Mutations in an antibody Fv designed against SepF

The target is the archaeal cell division protein SepF.

Target sequence: MDLDLSDYEEVVENEPAEMYIRIAELNNLNDIPDLKKEIYNGNMLLVDISLIKQDKFNLDRAIKELKQVVEDTHGDIAGIGEDQIILAPMGVRINRSKIIGAKK

Starting Fv, with heavy chain (HC) and light chain (LC) each numbered sequentially: VH: QVQLVQSGAEVKKPGASVKVSCKASGYTFRFYFMHWVRQAPGQGLEWMGWINIKNGLTNYTQMFQGRVTMTRDTSISTAYMEVSRLRSDDTAVYYCARSRMRNYLGTILDVWGKGTTVTVSS VL: QSALTQPPSASGSPGQSVTISCTGTSSDVGYRSYVSWYQQHPGKAPKLMIYEDSKRPSGVPDRFSGSKSGNTASLTVSGLQAEDEADYYCSSDADGIDVVFGGGTKLTVL

Computed backbone of the complex, before any changes:
Amino acid sequence: MDLDLSDYEEVVENEPAEMYIRIAELNNLNDIPDLKKEIYNGNMLLVDISLIKQDKFNLDRAIKELKQVVEDTHGDIAGIGEDQIILAPMGVRINRSKIIGAKK
Amino acid sequence: QVQLVQSGAEVKKPGASVKVSCKASGYTFRFYFMHWVRQAPGQGLEWMGWINIKNGLTNYTQMFQGRVTMTRDTSISTAYMEVSRLRSDDTAVYYCARSRMRNYLGTILDVWGKGTTVTVSS
Amino acid sequence: QSALTQPPSASGSPGQSVTISCTGTSSDVGYRSYVSWYQQHPGKAPKLMIYEDSKRPSGVPDRFSGSKSGNTASLTVSGLQAEDEADYYCSSDADGIDVVFGGGTKLTVL
Repeated sequence: MDLDLSDYEEVVENEPAEMYIRIAELNNLNDIPDLKKEIYNGNMLLVDISLIKQDKFNLDRAIKELKQVVEDTHGDIAGIGEDQIILAPMGVRINRSKIIGAKK
Repeated sequence: QVQLVQSGAEVKKPGASVKVSCKASGYTFRFYFMHWVRQAPGQGLEWMGWINIKNGLTNYTQMFQGRVTMTRDTSISTAYMEVSRLRSDDTAVYYCARSRMRNYLGTILDVWGKGTTVTVSS
Repeated sequence: QSALTQPPSASGSPGQSVTISCTGTSSDVGYRSYVSWYQQHPGKAPKLMIYEDSKRPSGVPDRFSGSKSGNTASLTVSGLQAEDEADYYCSSDADGIDVVFGGGTKLTVL
């Protein structure tokens, strides 16, 4: 099954949503301010870290900064798999219990 | 028509508190930050902080940390700014101004209230 | 204290052009930052004149223009008119979170 999200997207002319889930690729520390702005705006982030993982030093610094913004905003941050992290804004918590597959 | 209507002038003694209101109309209140900016007589504009109307998150300048509280009541489209432990150098005109929640296009204060004069004197 | 530096005053005769500068750091004015300009007449609230370095809101005459080069933003008022006599402030959002204003420039029309 081939699922290409671009085939199902529609042009949204207004901003009716209370919250967006923003998709980002973290390439270097210069990307961090834009990620912070999304959290301050009250949006969630799904961030791909696969490219910055090759630079362990900068990855550790980036994660430390993102943890600080989450602490300052009373949001949440969690890893998903090996290459992704989720950031949640104020008022949103990431439940780490799976609803399927982890009953035991 | 987009408007920000502020509460009237206040005269306070040192050590008191003041709470200024800013009622919004003509737009969707929760999609904006509300900023507060003050201006002492003969002086420039001084940014105090913002409140995210949607979720209530606040950000204050270091100078006002611990003395300012920004709140909002979305049911009546009104933002509030309170300064405690007033000093004579808090005498100023206090403005509310909105900015749209945007991705990374910077802060744009496109609509301002007319200002509330707060005078702090013995 | 403001991190954005503006001249305290500027002047010009009717019909001339005047440019007001706003100088900061690369993080305040340069790369990844946007500058806005506000006009304030005595006793009035500030009014947005320029945003995103060079864009004009609806209702602002095209004789007001903004530009940015390096760490300096500029507001140019051409065809100067008496009603342009006011204080002018630049602003930016350092690091995308805090707002900072310049110290202001009093523009006098001679």

The structures described here, and the effects of mutations on their binding interface, are computed rather than measured.

The first trial combines HC Trp50 to Ile, in CDR-H2, with LC Gly96 to Tyr, in CDR-L3. Trp50 rests against target Tyr40, while Gly96 only grazes target Lys37. Predicted affinity falls sharply, and the starting design remains the baseline. The variant cannot be placed reliably on SepF. Losing an aromatic partner for Tyr40 could be responsible, as could crowding from the new tyrosine.

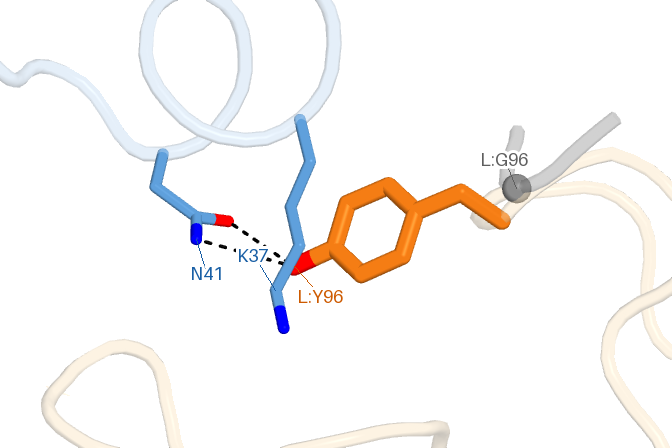
LC Gly96 to Tyr, with the old residue in gray, the new one in orange and target Lys37 and Asn41 in blue. Only one of the repeated predictions is pictured each time, with dashes for its possible hydrogen bonds; the description keeps to bonds found in a majority of the models.

Trial 2 changes HC Asn55 to Val, at a CDR-H2 position that brushes target Gly42 and Met90. Predicted binding is weaker, and no dependable binding arrangement emerges. Asparagine readily adopts turn conformations that the branched valine disfavors, so the cost may lie in the shape of the loop.

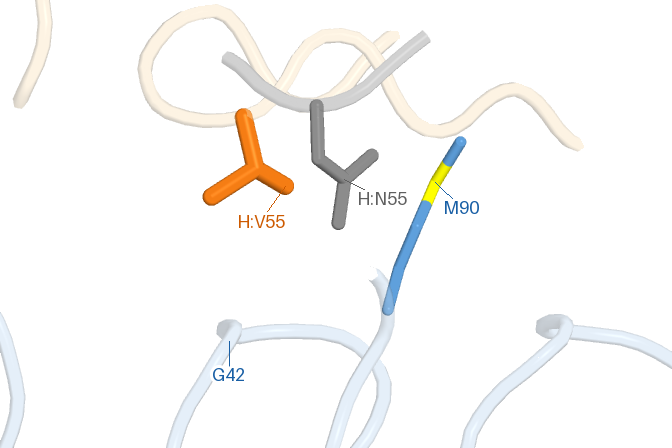
HC Asn55 to Val, shown with target Gly42 and Met90.

Trial 3 is HC Arg100 to Lys in CDR-H3, where the arginine has no persistent contact with SepF. Predicted affinity is essentially unchanged, and the baseline keeps Arg100. Lysine also fails to engage the target and preserves the positive charge, which probably explains why the swap matters so little.

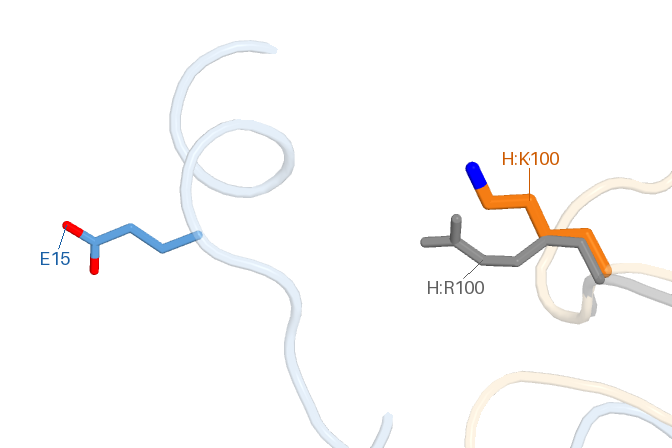
HC Arg100 to Lys, shown with target Glu15.

In trial 4, the mutation is LC Arg32 to Ser. This CDR-L1 arginine forms salt bridges with target Asp31 and Asp34, lies against target Asn30 and hydrogen bonds to its backbone. The result is a predicted loss, with the Fv's position on SepF left uncertain. Serine is short and neutral, so it presumably cannot replace a long, positive side chain at this acidic stretch of helix.

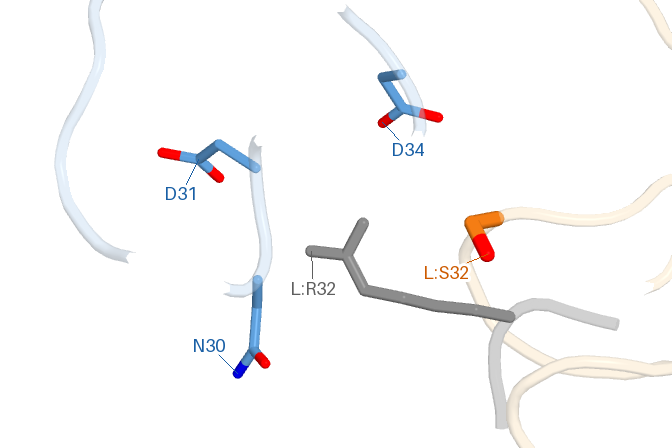
LC Arg32 to Ser, shown with target Asn30, Asp31 and Asp34.

Trial 5 takes HC Phe31 to Tyr in CDR-H1, where the phenylalanine ring sits against target Pro16. The variant is a poorer predicted binder and has no well-defined placement. Tyrosine adds only a hydroxyl, which may be awkward to accommodate here, but the contacts offer no clear explanation.

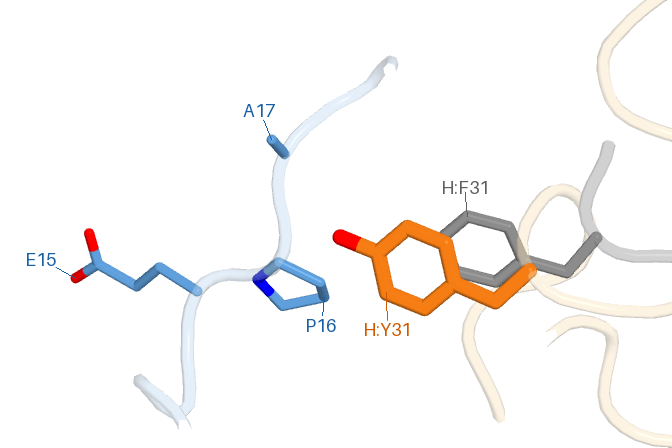
HC Phe31 to Tyr, shown with target Glu15, Pro16 and Ala17.

Trial 6 pairs HC Asn55 to Ser with HC Leu57 to Glu, both in CDR-H2. Asn55 lightly touches target Gly42 and Met90, and Leu57 nestles against target Tyr40, Thr73 and Met90. Together the mutations are expected to hurt badly, and the modelled complex is unreliable. Putting a charge into a largely nonpolar contact is a plausible cause, though the serine may contribute too.

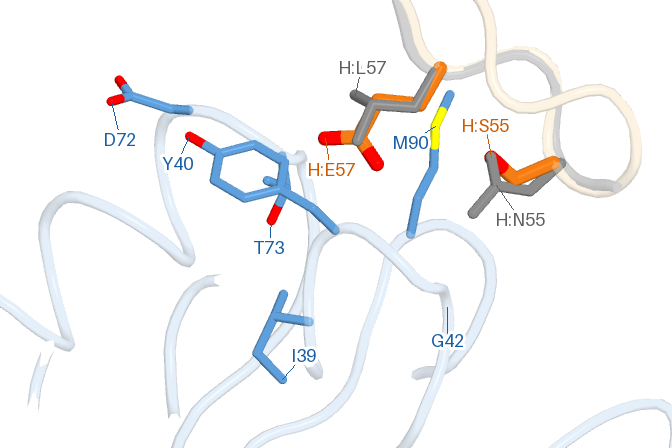
HC Leu57 to Glu and HC Asn55 to Ser, overlaid on the baseline's pose near target Tyr40, Gly42, Thr73 and Met90.

Trial 7 makes the mutations HC Phe31 to Leu and HC Leu57 to Arg, replacing the ring on target Pro16 and the leucine on target Tyr40, Thr73 and Met90. Predicted binding is much weaker, again without a trustworthy structure. Both charges have now fared poorly at HC position 57, suggesting that this patch prefers a hydrophobic partner. Neither was tried alone, however, and removing Phe31 could also be costly.

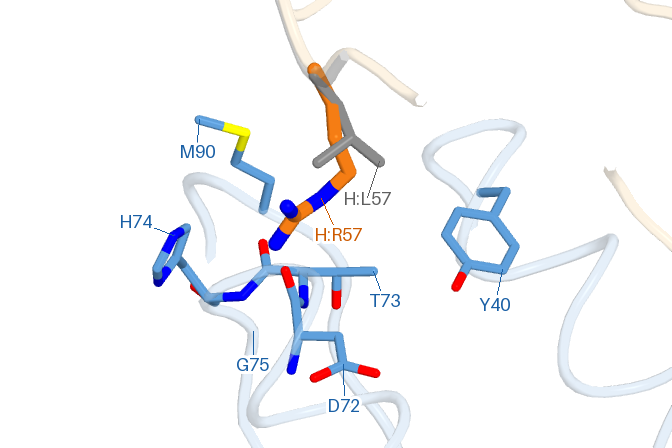
HC Leu57 to Arg, overlaid on the baseline's pose near target Tyr40, Asp72, Thr73 and Met90.

Trial 8 changes HC Arg102 to Met in CDR-H3, where the arginine makes only glancing contact with target Asn41. Predicted affinity rises, and this variant becomes the baseline. The Fv shifts, with Met102 settling against target Lys37 and Tyr40 and using its backbone to hydrogen bond to Asn41. The backbone of neighboring HC Asn103 also gains a hydrogen bond to Lys37. A flexible, uncharged side chain likely suits the tyrosine ring and the lysine's hydrocarbon stem, while avoiding repulsion from the lysine's charge.

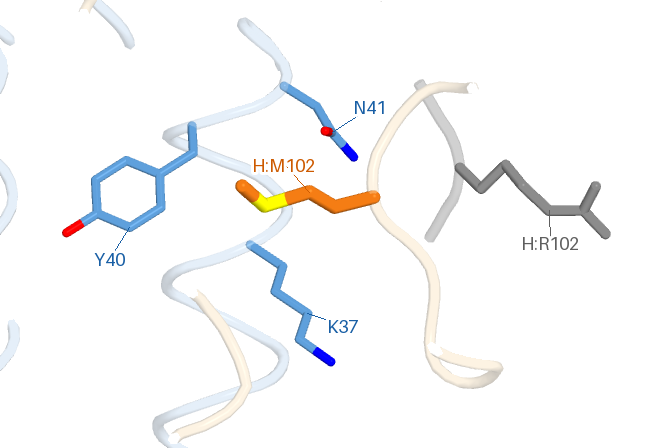
HC Arg102 to Met, shown with target Lys37, Tyr40 and Asn41.

Trial 9 is LC Gly96 to Leu, replacing the glycine that skims target Lys37. Predicted binding stays about the same, so Gly96 is retained. Leucine lies against target Pro33, Lys36 and Lys37, but the Fv moves and LC Arg32 loses its packing against target Asn30. These changes may offset each other. The position can evidently hold a larger residue, though that does not establish whether the tyrosine of trial 1 fits.

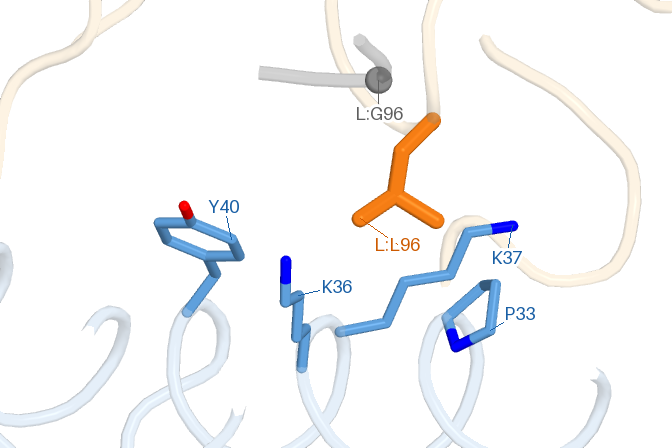
LC Gly96 to Leu, shown with target Pro33, Lys36, Lys37 and Tyr40.

Trial 10 combines HC Arg30 to Pro, in CDR-H1, with HC Asn55 to Gly. Arg30 lies against target Glu18 and forms a salt bridge with it, while Asn55 now rests on target Met90. There is no clear predicted gain or loss, and the baseline stands. Proline makes no lasting contact, glycine hardly reaches Met90, and LC Arg32 no longer packs against target Asn30. The lost contacts may be dispensable, or one mutation may compensate for the other. Glycine, like asparagine, suits tight turns, which fits the loop explanation for trial 2.

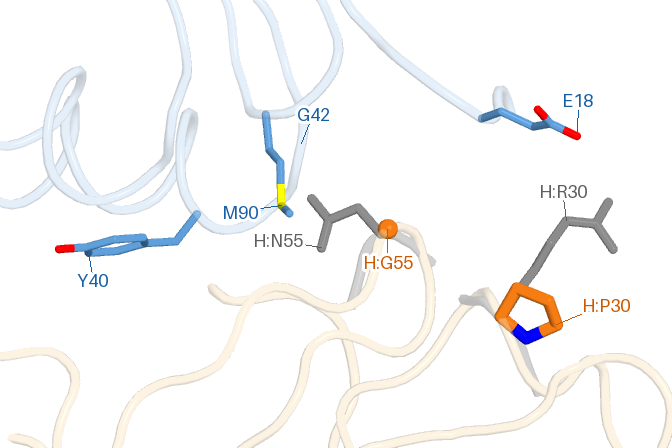
HC Asn55 to Gly and HC Arg30 to Pro, shown with target Glu18, Tyr40, Gly42 and Met90.

Trial 11 brings together HC Trp50 to Phe and LC Asp93 to Glu. Trp50 sits against target Tyr40, and Asp93, in CDR-L3, scarcely reaches target Lys37. The pair gives a predicted gain, and both mutations enter the baseline. Phe50 preserves the aromatic contact with Tyr40, and Glu93 forms a salt bridge with Lys37, although HC Arg30 packs less closely against target Glu18. Glutamate's extra methylene probably brings its charge within range of the lysine, but the benefit cannot be assigned to either mutation alone.

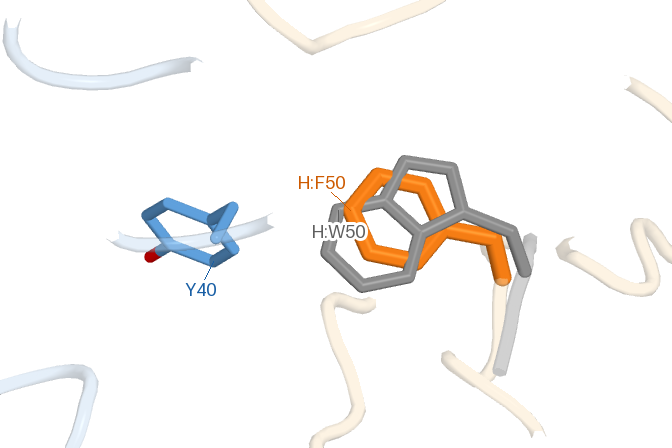
HC Trp50 to Phe, shown with target Tyr40.

In trial 12, the mutation is HC Asn52 to Ser, at a CDR-H2 residue that hydrogen bonds to the backbone of target Tyr40. Predicted affinity falls. Serine only brushes Tyr40, the Fv shifts, and HC Asn55 takes over as the partner of that backbone. Serine seems too short to hold the original geometry, and the substitute bond apparently does not make up for it.

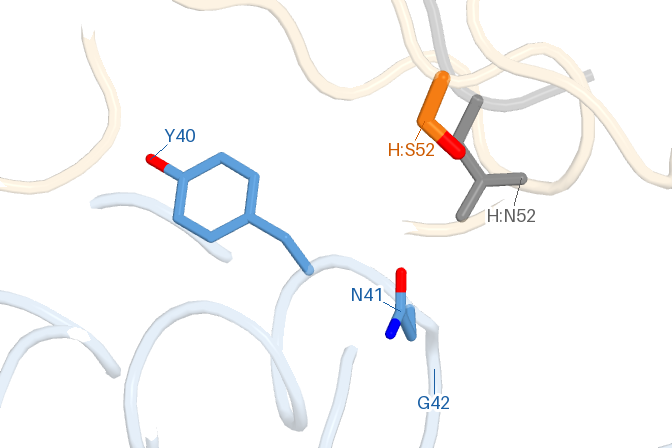
HC Asn52 to Ser, shown with target Tyr40, Asn41 and Gly42.

Trial 13 changes LC Ile97 to Val in CDR-L3, where the isoleucine lies against target Lys36, Lys37 and Tyr40. The variant is a better predicted binder and is carried forward as the baseline. Valine keeps the same partners, while the backbones of LC Asp95 and LC Gly96 gain hydrogen bonds to Lys36 and Lys37, respectively. Trimming one carbon may let the loop sit closer to the target helix.

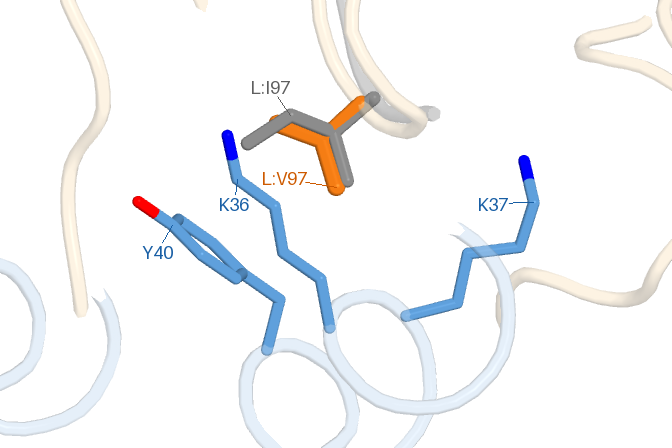
LC Ile97 to Val, shown with target Lys36, Lys37 and Tyr40.

Trial 14 takes LC Asp95 to Tyr, replacing the residue whose backbone hydrogen bonds to target Lys36. The mutation is expected to hurt. Tyrosine finds no stable contact, and the bond from LC Gly96 to target Lys37 disappears as well. Since the lost bonds involve the binder's backbone, the bulky ring probably disturbs how the loop sits. Removing a negative charge near the lysines may add to the cost.

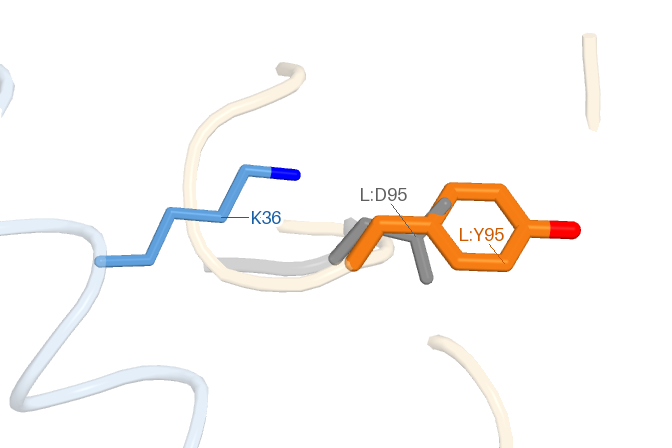
LC Asp95 to Tyr, shown with target Lys36.

Trial 15 pairs HC Phe50 to Leu with LC Arg32 to Glu. Phe50 rests on target Tyr40, and Arg32 forms salt bridges with target Asp31 and Asp34. The outcome is a large predicted loss. Leu50 has no sustained contact, and Glu32 merely grazes target Asn30. As the Fv shifts, HC Phe31 regains target Pro16, but HC Met102 leaves Tyr40, LC Tyr31 stops packing on Asn30, and LC Gly96 loses its bond to target Lys37. Repulsion from the aspartates and loss of the aromatic ring are both likely contributors, in keeping with trials 4 and 1.

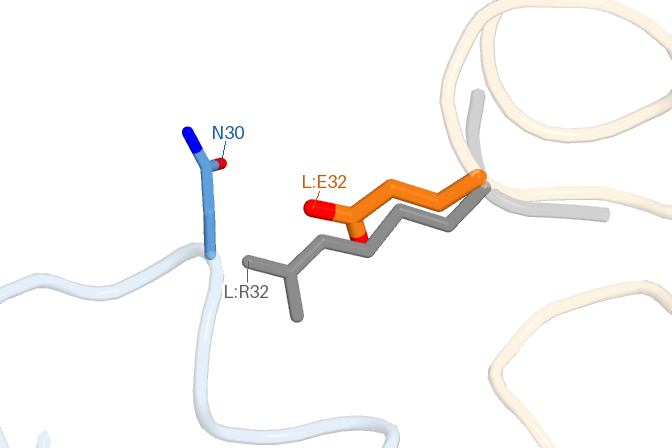
LC Arg32 to Glu near target Asn30, with the baseline binder overlaid on the new pose.

The best design overall is the baseline from trial 13, carrying HC Trp50 to Phe, HC Arg102 to Met, LC Asp93 to Glu and LC Ile97 to Val. Its predicted binding is much stronger than that of the starting design, and its interface is modelled with confidence.

Final Fv: VH: QVQLVQSGAEVKKPGASVKVSCKASGYTFRFYFMHWVRQAPGQGLEWMGFINIKNGLTNYTQMFQGRVTMTRDTSISTAYMEVSRLRSDDTAVYYCARSRMMNYLGTILDVWGKGTTVTVSS VL: QSALTQPPSASGSPGQSVTISCTGTSSDVGYRSYVSWYQQHPGKAPKLMIYEDSKRPSGVPDRFSGSKSGNTASLTVSGLQAEDEADYYCSSEADGVDVVFGGGTKLTVL

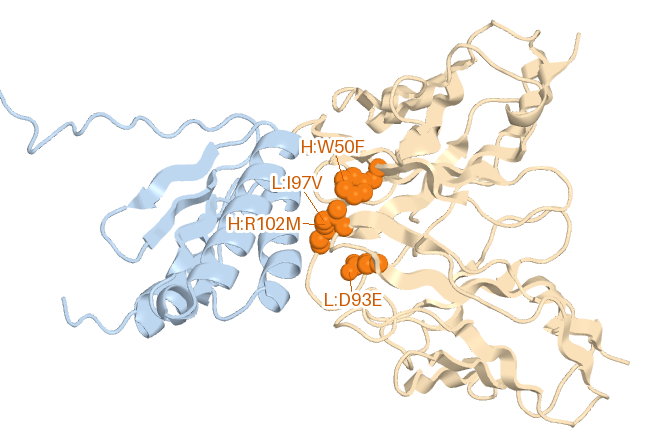
The final complex, with SepF in pale blue, the Fv in pale orange and side chains that differ from the start as orange spheres.

The predictions favor a binder that surrounds target Tyr40 with nonpolar side chains: an aromatic ring at HC 50, leucine at HC 57, methionine at HC 102 and a compact valine at LC 97. Asparagine at HC 52 supplies the hydrogen bond to the Tyr40 backbone. Along the same target helix, the preferred charges are complementary, with arginine at LC 32 facing Asp31 and Asp34, and glutamate at LC 93 reaching Lys37. Aspartate at LC 95 appears to help keep the CDR-L3 backbone against target Lys36 and Lys37.

The predictions argue against removing the positive charge at LC 32, shortening HC 52, or placing valine at HC 55 or tyrosine at HC 31 or LC 95. Aliphatic residues at HC 50 and charges at HC 57 also look unfavorable, though that evidence comes only from paired mutations. HC 100, LC 96 and possibly HC 30 appear more tolerant, but the substitutions tried there bring no predicted gain.